Researcher: The target is an NADPH-dependent FMN reductase-like domain-containing protein from Bacteria, and the binder is a 70-residue minibinder. Here are both sequences.

Target: MSVLALSTSACPDSINYRGLLLLNNICNFDRVARLSDWNLPVVNVNGMEDPVPQSLLDLIDEMWKYDKFVFAVPEFTAMMSSSTKNLLDWLVVTNNMNLGHGEGYPFTKKHVIILTFTPSGNEGGSRHFEQTKEVFKKLGANVIYVEAFNDCWETVVPGNEQHFAKAGQRLNNYLSYQKDNSKHFKNKYLQWNQKWSNNGTGI

Starting binder: MTKEEQLKELREGYEEMQEEFQILSNVVFADMEQDLLDDEDREEYKQLEKDMREFTANFIKFIEAVEAQL

Modelled complex:
């Protein structure tokens, strides 16, 4: 099962990209990438015959190689960043023009995690998740988890991988999910329940 | 092991199981939302959710009863 971790920030040195690099020490993504490397222009098409950037087609080809996705999405104005929206709009345009790999999007019917790395505290970085999840779901993504990481000017720094160890393990648990995990959980539950039921008193 | 230490172990085990069940539930709900589960998987999850609800209620009653003895 291959995983693409993609920062959708327009900034090449975004904390969203650097945050994915730190998580990569635990999660071992098959690729960590940043949207800025494709230099996508703001979406601007007048009709179905208008050309699309070759870099967009190259990005679509790359994304289709992966089974699961982790998107690090910047938050601006309590919404997804304009660069994230621009990517999604381009995907819709290319799909409407039949320029991709068939029906749907590279993440259609695939597990998707959405993260945000923000310098803000507390609820900063998390306000966009409900809207962002709905847009990704409308494009066919199975959004299985979202998380915001706060205070990232201080925490997303070289050598601070251990700060993200628990989050990385949690992401691994979501990314490694298989059908048999339900049976494994049920067996653990039954064993634990039997142990405490037989000990009746909790002593 | 003291009763207080036994209660701590029980609470930690419960928290671990709840976290694992939350992960399972999140993935299952995402797959159901996109119609990616067959009928067997749906029924297995429904039974597991019911079992976990019953366990949670019984566990809370058990813990409260033990705490009342302290």
């Amino acid at each position: 099962m291959s995983v693409l971790a993609l920062s959708t920030s327009a900034c090449p040195d975004s904390i969203n990209y650097r945050g994915l690099l730190l998580l990569n020490n635990i999660c071992n993504f098959d690729r960590v990438a940043r949207l800025s490397d494709w230099n996508l222009p703001v979406v601007n098409v007048n009709g179905m015959e208008d050309p699309v950037p070759q870099s967009l087609l190259d990005l679509i080809d790359e994304m289709w190689k992966y089974d699961k996705f982790v998107f690090a999405v910047p938050e601006f104005t309590a919404m997804m960043s304009s660069s994230t929206k621009n990517l999604l709009d381009w995907l819709v345009v290319t799909n409407n023009m039949n320029l991709g790999h068939g029906e749907g999007y590279p993440f259609t019917k695939k597990h998707v995690i959405i993260l945000t790395f923000t310098p803000s505290g507390n609820e900063g970085g998390s306000r966009h998740f409900e809207q962002t999840k709905e847009v990704f779901k409308k494009l066919g993504a199975n959004v299985i988890y979202v998380e915001a990481f706060n205070d990232c000017w201080e925490t997303v720094v070289p050598g601070n991988e251990q700060h993200f160890a628990k989050a990385g393990q949690r992401l691994n648990n979501y990314l490694s999910y298989q059908k048999d995990n339900s049976k494994h959980f049920k067996n653990k539950y039954l064993q634990w329940n039997q142990k405490w039921s037989n000990n009746g008193t909790g002593i | 092991m003291t009763k207080e230490e036994q209660l701590k172990e029980l609470r930690e085990g419960y928290e671990e199981m709840q976290e694992e069940f939350q992960i399972l539930s999140n993935v299952v709900f995402a797959d159901m939302e996109q119609d990616l589960l067959d009928d067997e998987d749906r029924e297995e999850y429904k039974q597991l959710e019911k079992d976990m609800r019953e366990f949670t209620a019984n566990f809370i009653k058990f813990i409260e009863a033990v705490e009342a003895q302290l």

Where on the target does the binder sit?

Modeller: It lies on a mostly helical surface. At one end are target residues Trp192, Lys195 and Trp196, with Ile203 nearby. The middle holds Phe185, Lys188 and Tyr189, and the far end holds Tyr174, Tyr177, Asn142, Ile144 and Lys137. So the surface mixes large aromatic rings with many lysines. Two binder helices cover it: helix 1 runs its whole length, and helix 2 covers the middle and the tryptophan end. Every structure here is a computed model, and every verdict on binding comes from a score predicted for the interface, not from an experiment.

Researcher: Start with helix 1. The first variant pairs Gln6Tyr with Glu20Gln. In the parent sequence, Gln6 is only loosely near target Ile203, while Glu20 packs against Phe185 and forms a salt bridge with Lys188. What happens?

Modeller: The predicted effect is neutral, so the parent sequence stays. Gln20 keeps the Phe185 contact but loses the salt bridge, as expected when a charged side chain becomes a neutral one. Tyr6 finds only loose contacts, near Asn199 and Thr201. Perhaps that one charge pair adds little here, though the paired mutation leaves this open.

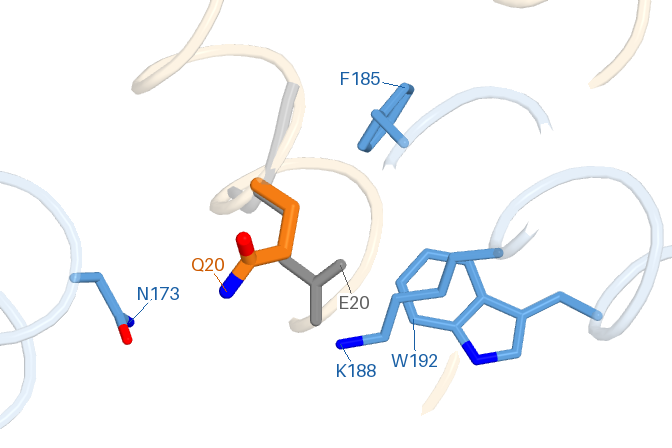
Glu20Gln on the binder, with target residues Phe185 and Lys188 among those drawn; the old side chain is gray, the new one orange and the target blue. Dashes in these pictures mark polar contacts in a single prediction; a bond that most other predictions lack is treated as absent in the text.

Researcher: On helix 2, Phe55 packs on target Tyr189, Trp192 and Asn193. What does Phe55Asn do?

Modeller: Computed binding neither rises nor falls, and Phe55 remains in the parent sequence. Asn55 is smaller and polar, and it touches only Tyr189. Binder Met17 also loses its contact with Tyr189. The contacts shrink without a predicted penalty, and they don't explain why.

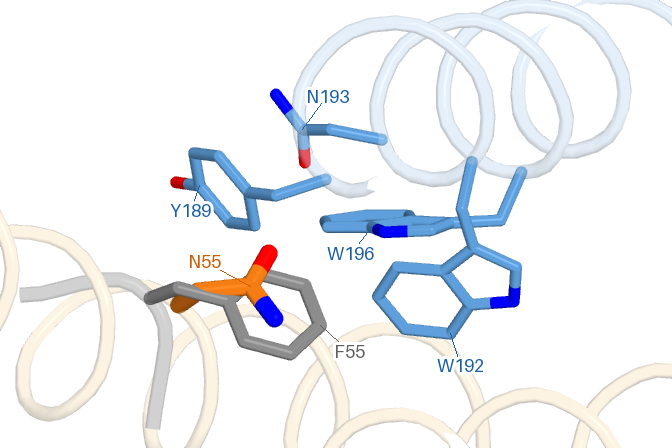
Phe55Asn on the binder, beside target residues Tyr189, Trp192 and Asn193.

Researcher: Next, Lys3Phe with Tyr14Phe, both on helix 1. Lys3 packs on target Ile203, and Tyr14 sits loosely near Trp192.

Modeller: This variant comes out level with the parent sequence, which is kept. Phe3 has no lasting contact with the target, and Phe14 stays as loosely placed near Trp192 as Tyr14 was. Since Tyr14 makes no hydrogen bond to the target in the model, removing its hydroxyl plausibly costs little.

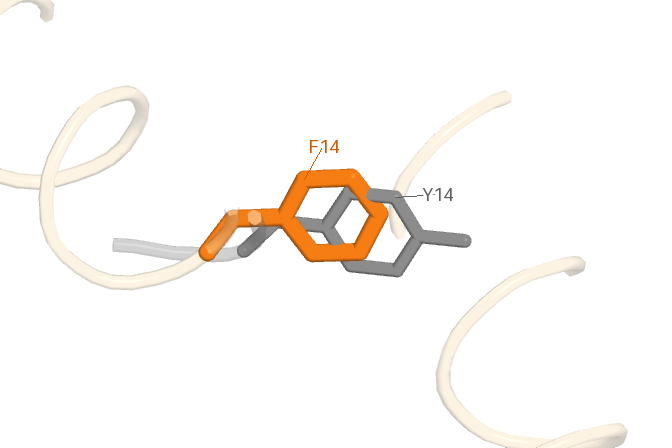
Tyr14Phe on binder helix 1, with no target residue close enough to be drawn.

Researcher: Asp41, at the start of helix 2, forms a salt bridge with target Lys179. What about Asp41Gln?

Modeller: The calculation is indifferent to it, so Asp41 stays. Gln41 has no charge to pair with Lys179 and only grazes it. Some helix 1 contacts shift too, with Leu24 gaining Asn181 and Gln34 losing Gly140 and Ala141. This salt bridge probably lies at the margin of the interface energetically.

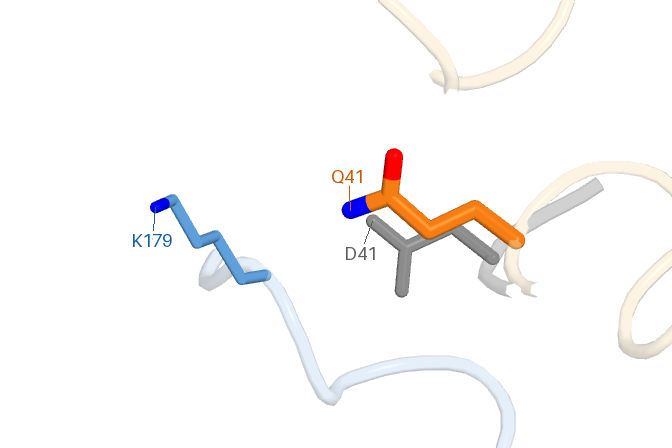
Asp41Gln on the binder, facing target Lys179.

Researcher: The next variant combines Ile23Val on helix 1 with Phe62Gln near the end of helix 2. Ile23 packs on target Asn173 and Tyr174, and Phe62 on Gly200, Thr201 and Gly202.

Modeller: It comes out ahead in the prediction, and both mutations enter the parent sequence. Val23 keeps the same two contacts. Gln62 moves onto Trp192 and Trp196, and binder Gln6 and Glu9 now reach Trp196 as well. Fuller coverage of Trp196 may be the reason, but the two mutations were not separated, so neither can claim the gain.

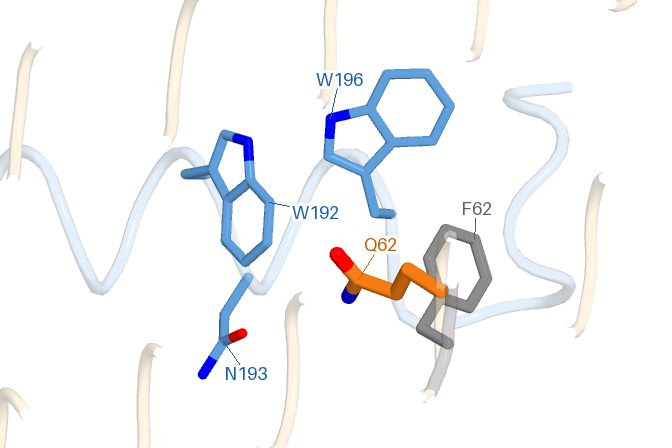
Phe62Gln on the binder, with target residues Trp192, Asn193 and Trp196; the old binder is laid onto the new pose.

Researcher: Now Leu10Ala with Asp31Leu, both on helix 1. Leu10 packs on target Trp192 and Trp196, while Asp31 hydrogen-bonds to His111 and Asn142.

Modeller: The pair is predicted to destabilize the complex, and it is dropped. The model no longer places the binder with confidence, so the new contacts can't be read. Ala10 offers less surface to the tryptophans, and Leu31 cannot hydrogen-bond through its side chain. Either loss could matter.

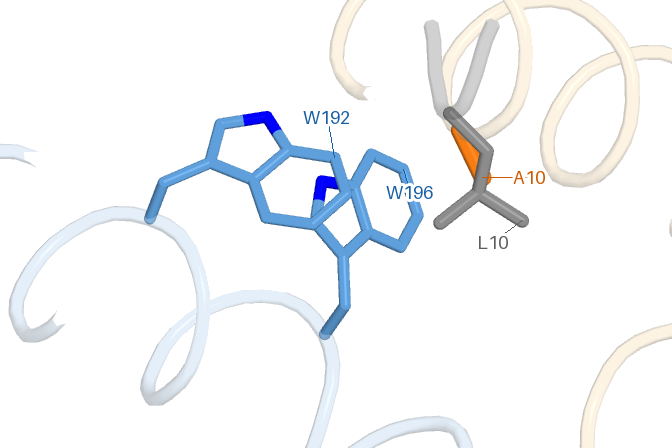
Leu10Ala on the binder, near target residues Trp192 and Trp196.

Researcher: Back to helix 2, with Phe55Leu and Gln62Phe together. The second restores the original residue at 62.

Modeller: Computed binding goes up, and this pair becomes part of the parent sequence. Leu55 packs on target Tyr189 and Leu190, giving up Trp192. Phe62 now lies against Asn193, Trp196 and Ser197, rather than the glycine-rich stretch it touched at the start. Two greasy side chains against this surface seem a good match, though the credit is shared.

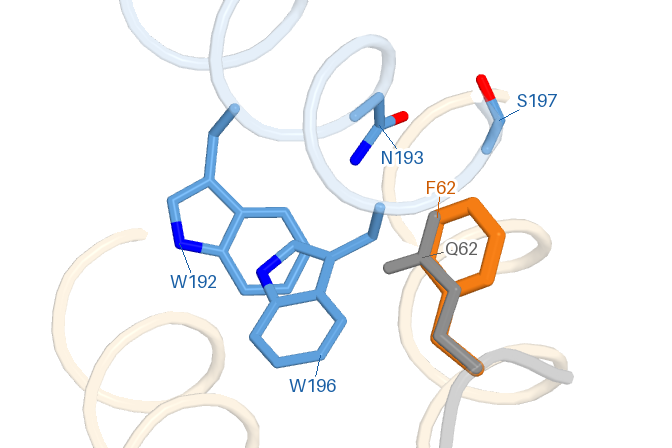
Gln62Phe on the binder, with target residues Trp192, Asn193, Trp196 and Ser197.

Researcher: Glu16, on helix 1, has a salt bridge with target Lys188. Does Glu16Gln matter?

Modeller: Hardly at all in the prediction, and Glu16 is retained. Gln16 loses the salt bridge and stays only loosely near Lys188 and Tyr189. Binder Glu20 also approaches this lysine, which may soften the loss.

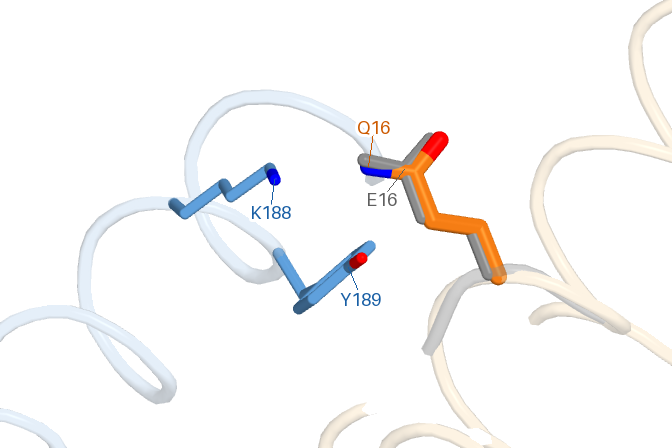
Glu16Gln on the binder, near target residues Lys188 and Tyr189.

Researcher: What about Ala30Leu with Leu55Glu? Ala30, on helix 1, packs on target Asn142 and Ile144. Leu55 packs on Tyr189 and Leu190.

Modeller: This variant is strongly disfavored by the calculation, and the parent sequence stands. The model finds no placement it trusts. Glu55 puts a charge where a greasy side chain met Tyr189 and Leu190, and Leu30 is bulkier than Ala30. Which one does the damage is unresolved.

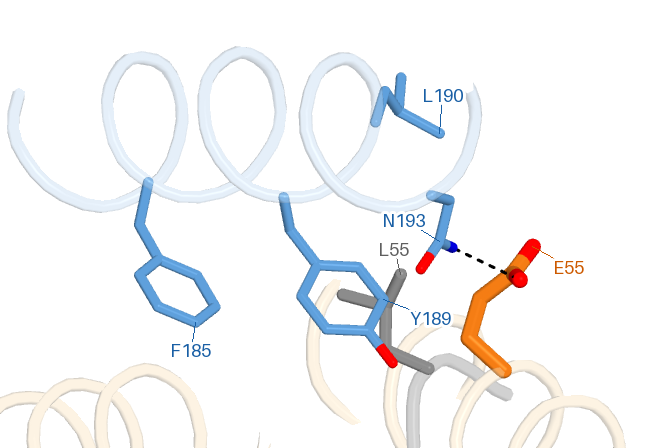
Leu55Glu on the binder, with target residues Phe185, Tyr189, Leu190 and Asn193.

Researcher: And a positive charge in both places, Glu16Lys with Leu55Arg?

Modeller: It falls behind in the prediction, so neither mutation is kept. Arg55 still packs on Tyr189 and Leu190, and its backbone gains a hydrogen bond to Tyr189. Lys16, however, loses steady contact with the target. A likely factor is like charges repelling, since Glu16 had been paired with Lys188.

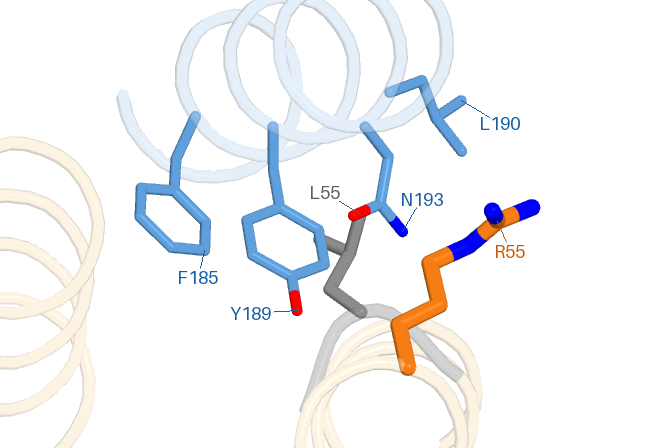
Leu55Arg on the binder, with target residues Phe185, Tyr189, Leu190 and Asn193.

Researcher: Two more on helix 1: Phe21Leu and Asn26Arg. Phe21 packs on target Phe185, and Asn26 packs on and hydrogen-bonds to Tyr174.

Modeller: The predicted effect is negative, and the parent sequence is unchanged. Arg26 keeps the hydrogen bond to Tyr174 and adds Tyr145, but Leu21 has no steady contact with Phe185. Losing that pairing of aromatic rings is one plausible cause. Gln34 also loses its hydrogen bond to the backbone of Lys137.

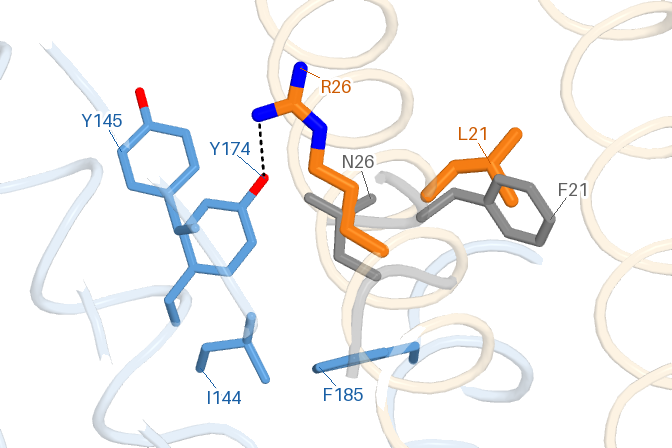
Phe21Leu and Asn26Arg on the binder, with target residues Ile144, Tyr145, Tyr174 and Phe185.

Researcher: Leu24, on helix 1, packs on target Tyr177, Asn181 and Phe185. Phe59, on helix 2, packs on Tyr189 and Trp192. Try Leu24Met with Phe59Trp.

Modeller: No meaningful change is predicted, and Leu24 and Phe59 stay. Met24 keeps all three contacts and adds Ser182, while Trp59 keeps Trp192 but not Tyr189. Each swap preserves a large, mostly greasy side chain, which fits the flat result.

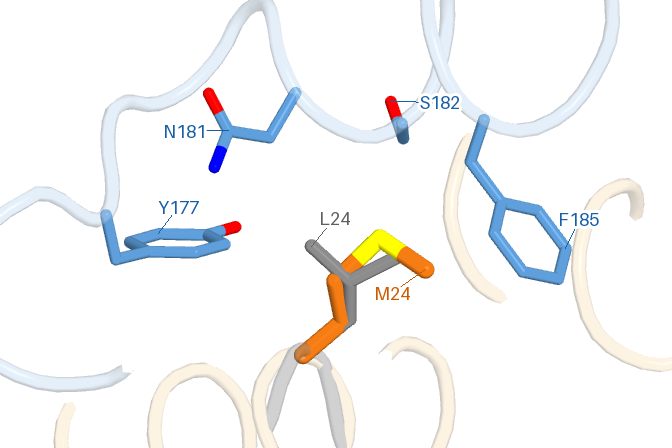
Leu24Met on the binder, with target residues Tyr177, Asn181, Ser182 and Phe185.

Researcher: Then make position 24 small and position 30 large, with Leu24Ala and Ala30Leu.

Modeller: Computed binding goes down, and the pair is set aside. Ala24 still reaches Tyr177 and Phe185 but loses Asn181. Leu30 holds Ile144 but loses Asn142, so the added bulk brings no new contact. Too little side chain at 24, too much at 30, or both could be responsible.

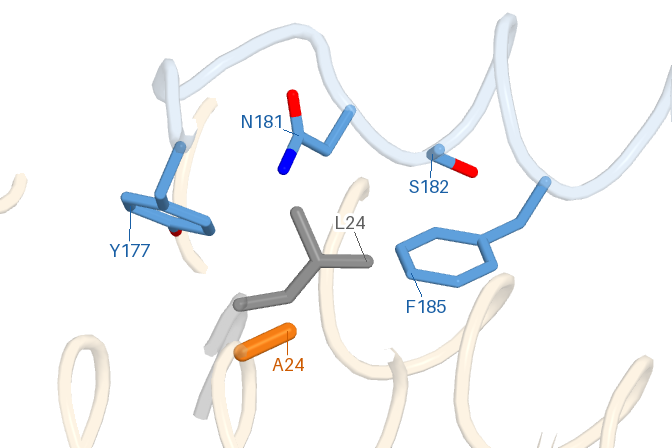
Leu24Ala on the binder, with target residues Tyr177, Asn181, Ser182 and Phe185.

Researcher: Return to position 10, where Leu10 packs on target Trp196. What does Leu10Asp do by itself?

Modeller: It is predicted to stabilize the complex by a large margin, and it joins the parent sequence. Asp10 forms a salt bridge with Lys195 and a hydrogen bond to Trp196, while still packing on that ring. Binder Glu9 gives up its own salt bridge with Lys195, so the charge pairing moves rather than doubles. Tyr14 now packs on Trp196 too. An acidic side chain can pair with the lysine as leucine cannot, which probably contributes.

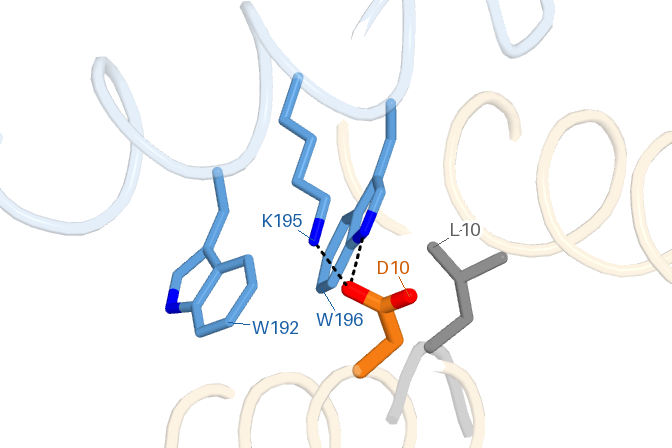
Leu10Asp on the binder, with target residues Trp192, Lys195 and Trp196.

Researcher: Finally, Glu20Asp, which keeps the charge on a shorter side chain. Glu20 both packs on and pairs with target Lys188.

Modeller: It makes no real difference in the prediction, and Glu20 stays. Asp20 keeps the salt bridge but loses the packing on Lys188. The retained charge may be why little changes, although the neutral Gln20 was also tolerated earlier.

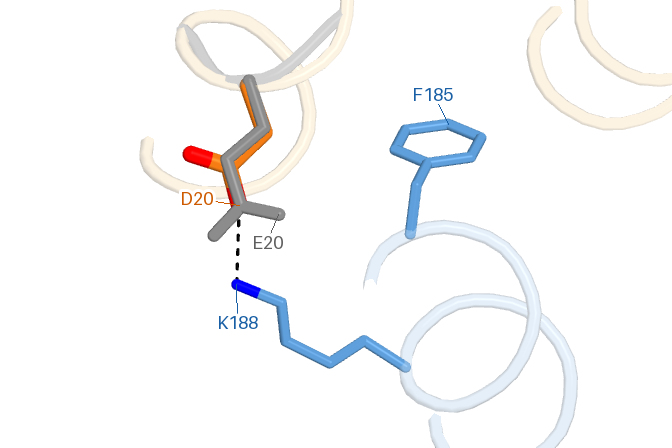
Glu20Asp on the binder, near target residues Phe185 and Lys188.

Researcher: Which design stands at the end?

Modeller: The best is the starting sequence with Leu10Asp, Ile23Val and Phe55Leu; position 62 is back to Phe. It is predicted to be far better than the start, with a confidently modelled interface.

Final binder: MTKEEQLKEDREGYEEMQEEFQVLSNVVFADMEQDLLDDEDREEYKQLEKDMRELTANFIKFIEAVEAQL

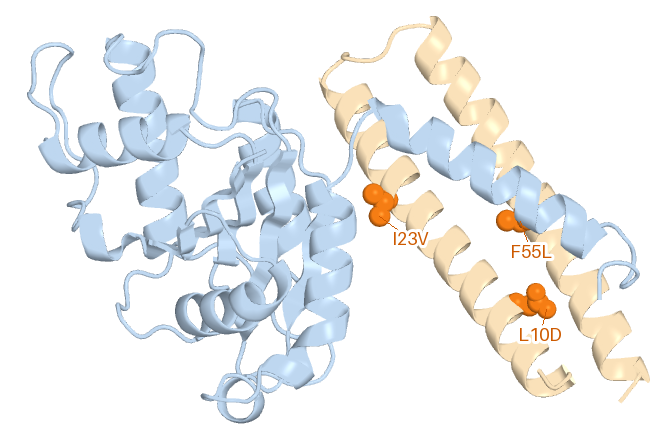
The whole final complex, with the target pale blue, the binder pale orange, and the side chains that differ from the start shown as orange spheres.

Researcher: So what does this target want from a binder?

Modeller: The predictions favor an acidic residue at position 10, beside Lys195 and Trp196; this is the clearest lesson, because Leu10Asp was tested alone. Along the middle, they favor greasy side chains facing the aromatic surface: Leu or Met at 24, and Leu at 55 with Phe at 62, though that last pair was credited only jointly. Phe21 against Phe185 and a small Ala30 near Asn142 and Ile144 also look worth keeping, but the variants that changed them carried a second mutation.

Not every salt bridge counts equally. Neutral replacements at 16 and 41 cost nothing in the prediction, and so did one at 20 alongside another change. What to avoid, with the same caution about paired mutations, is charge at 55, lysine at 16 facing Lys188, a shortened side chain at 24, and extra bulk at 30. Whether any of these designs truly binds remains unknown.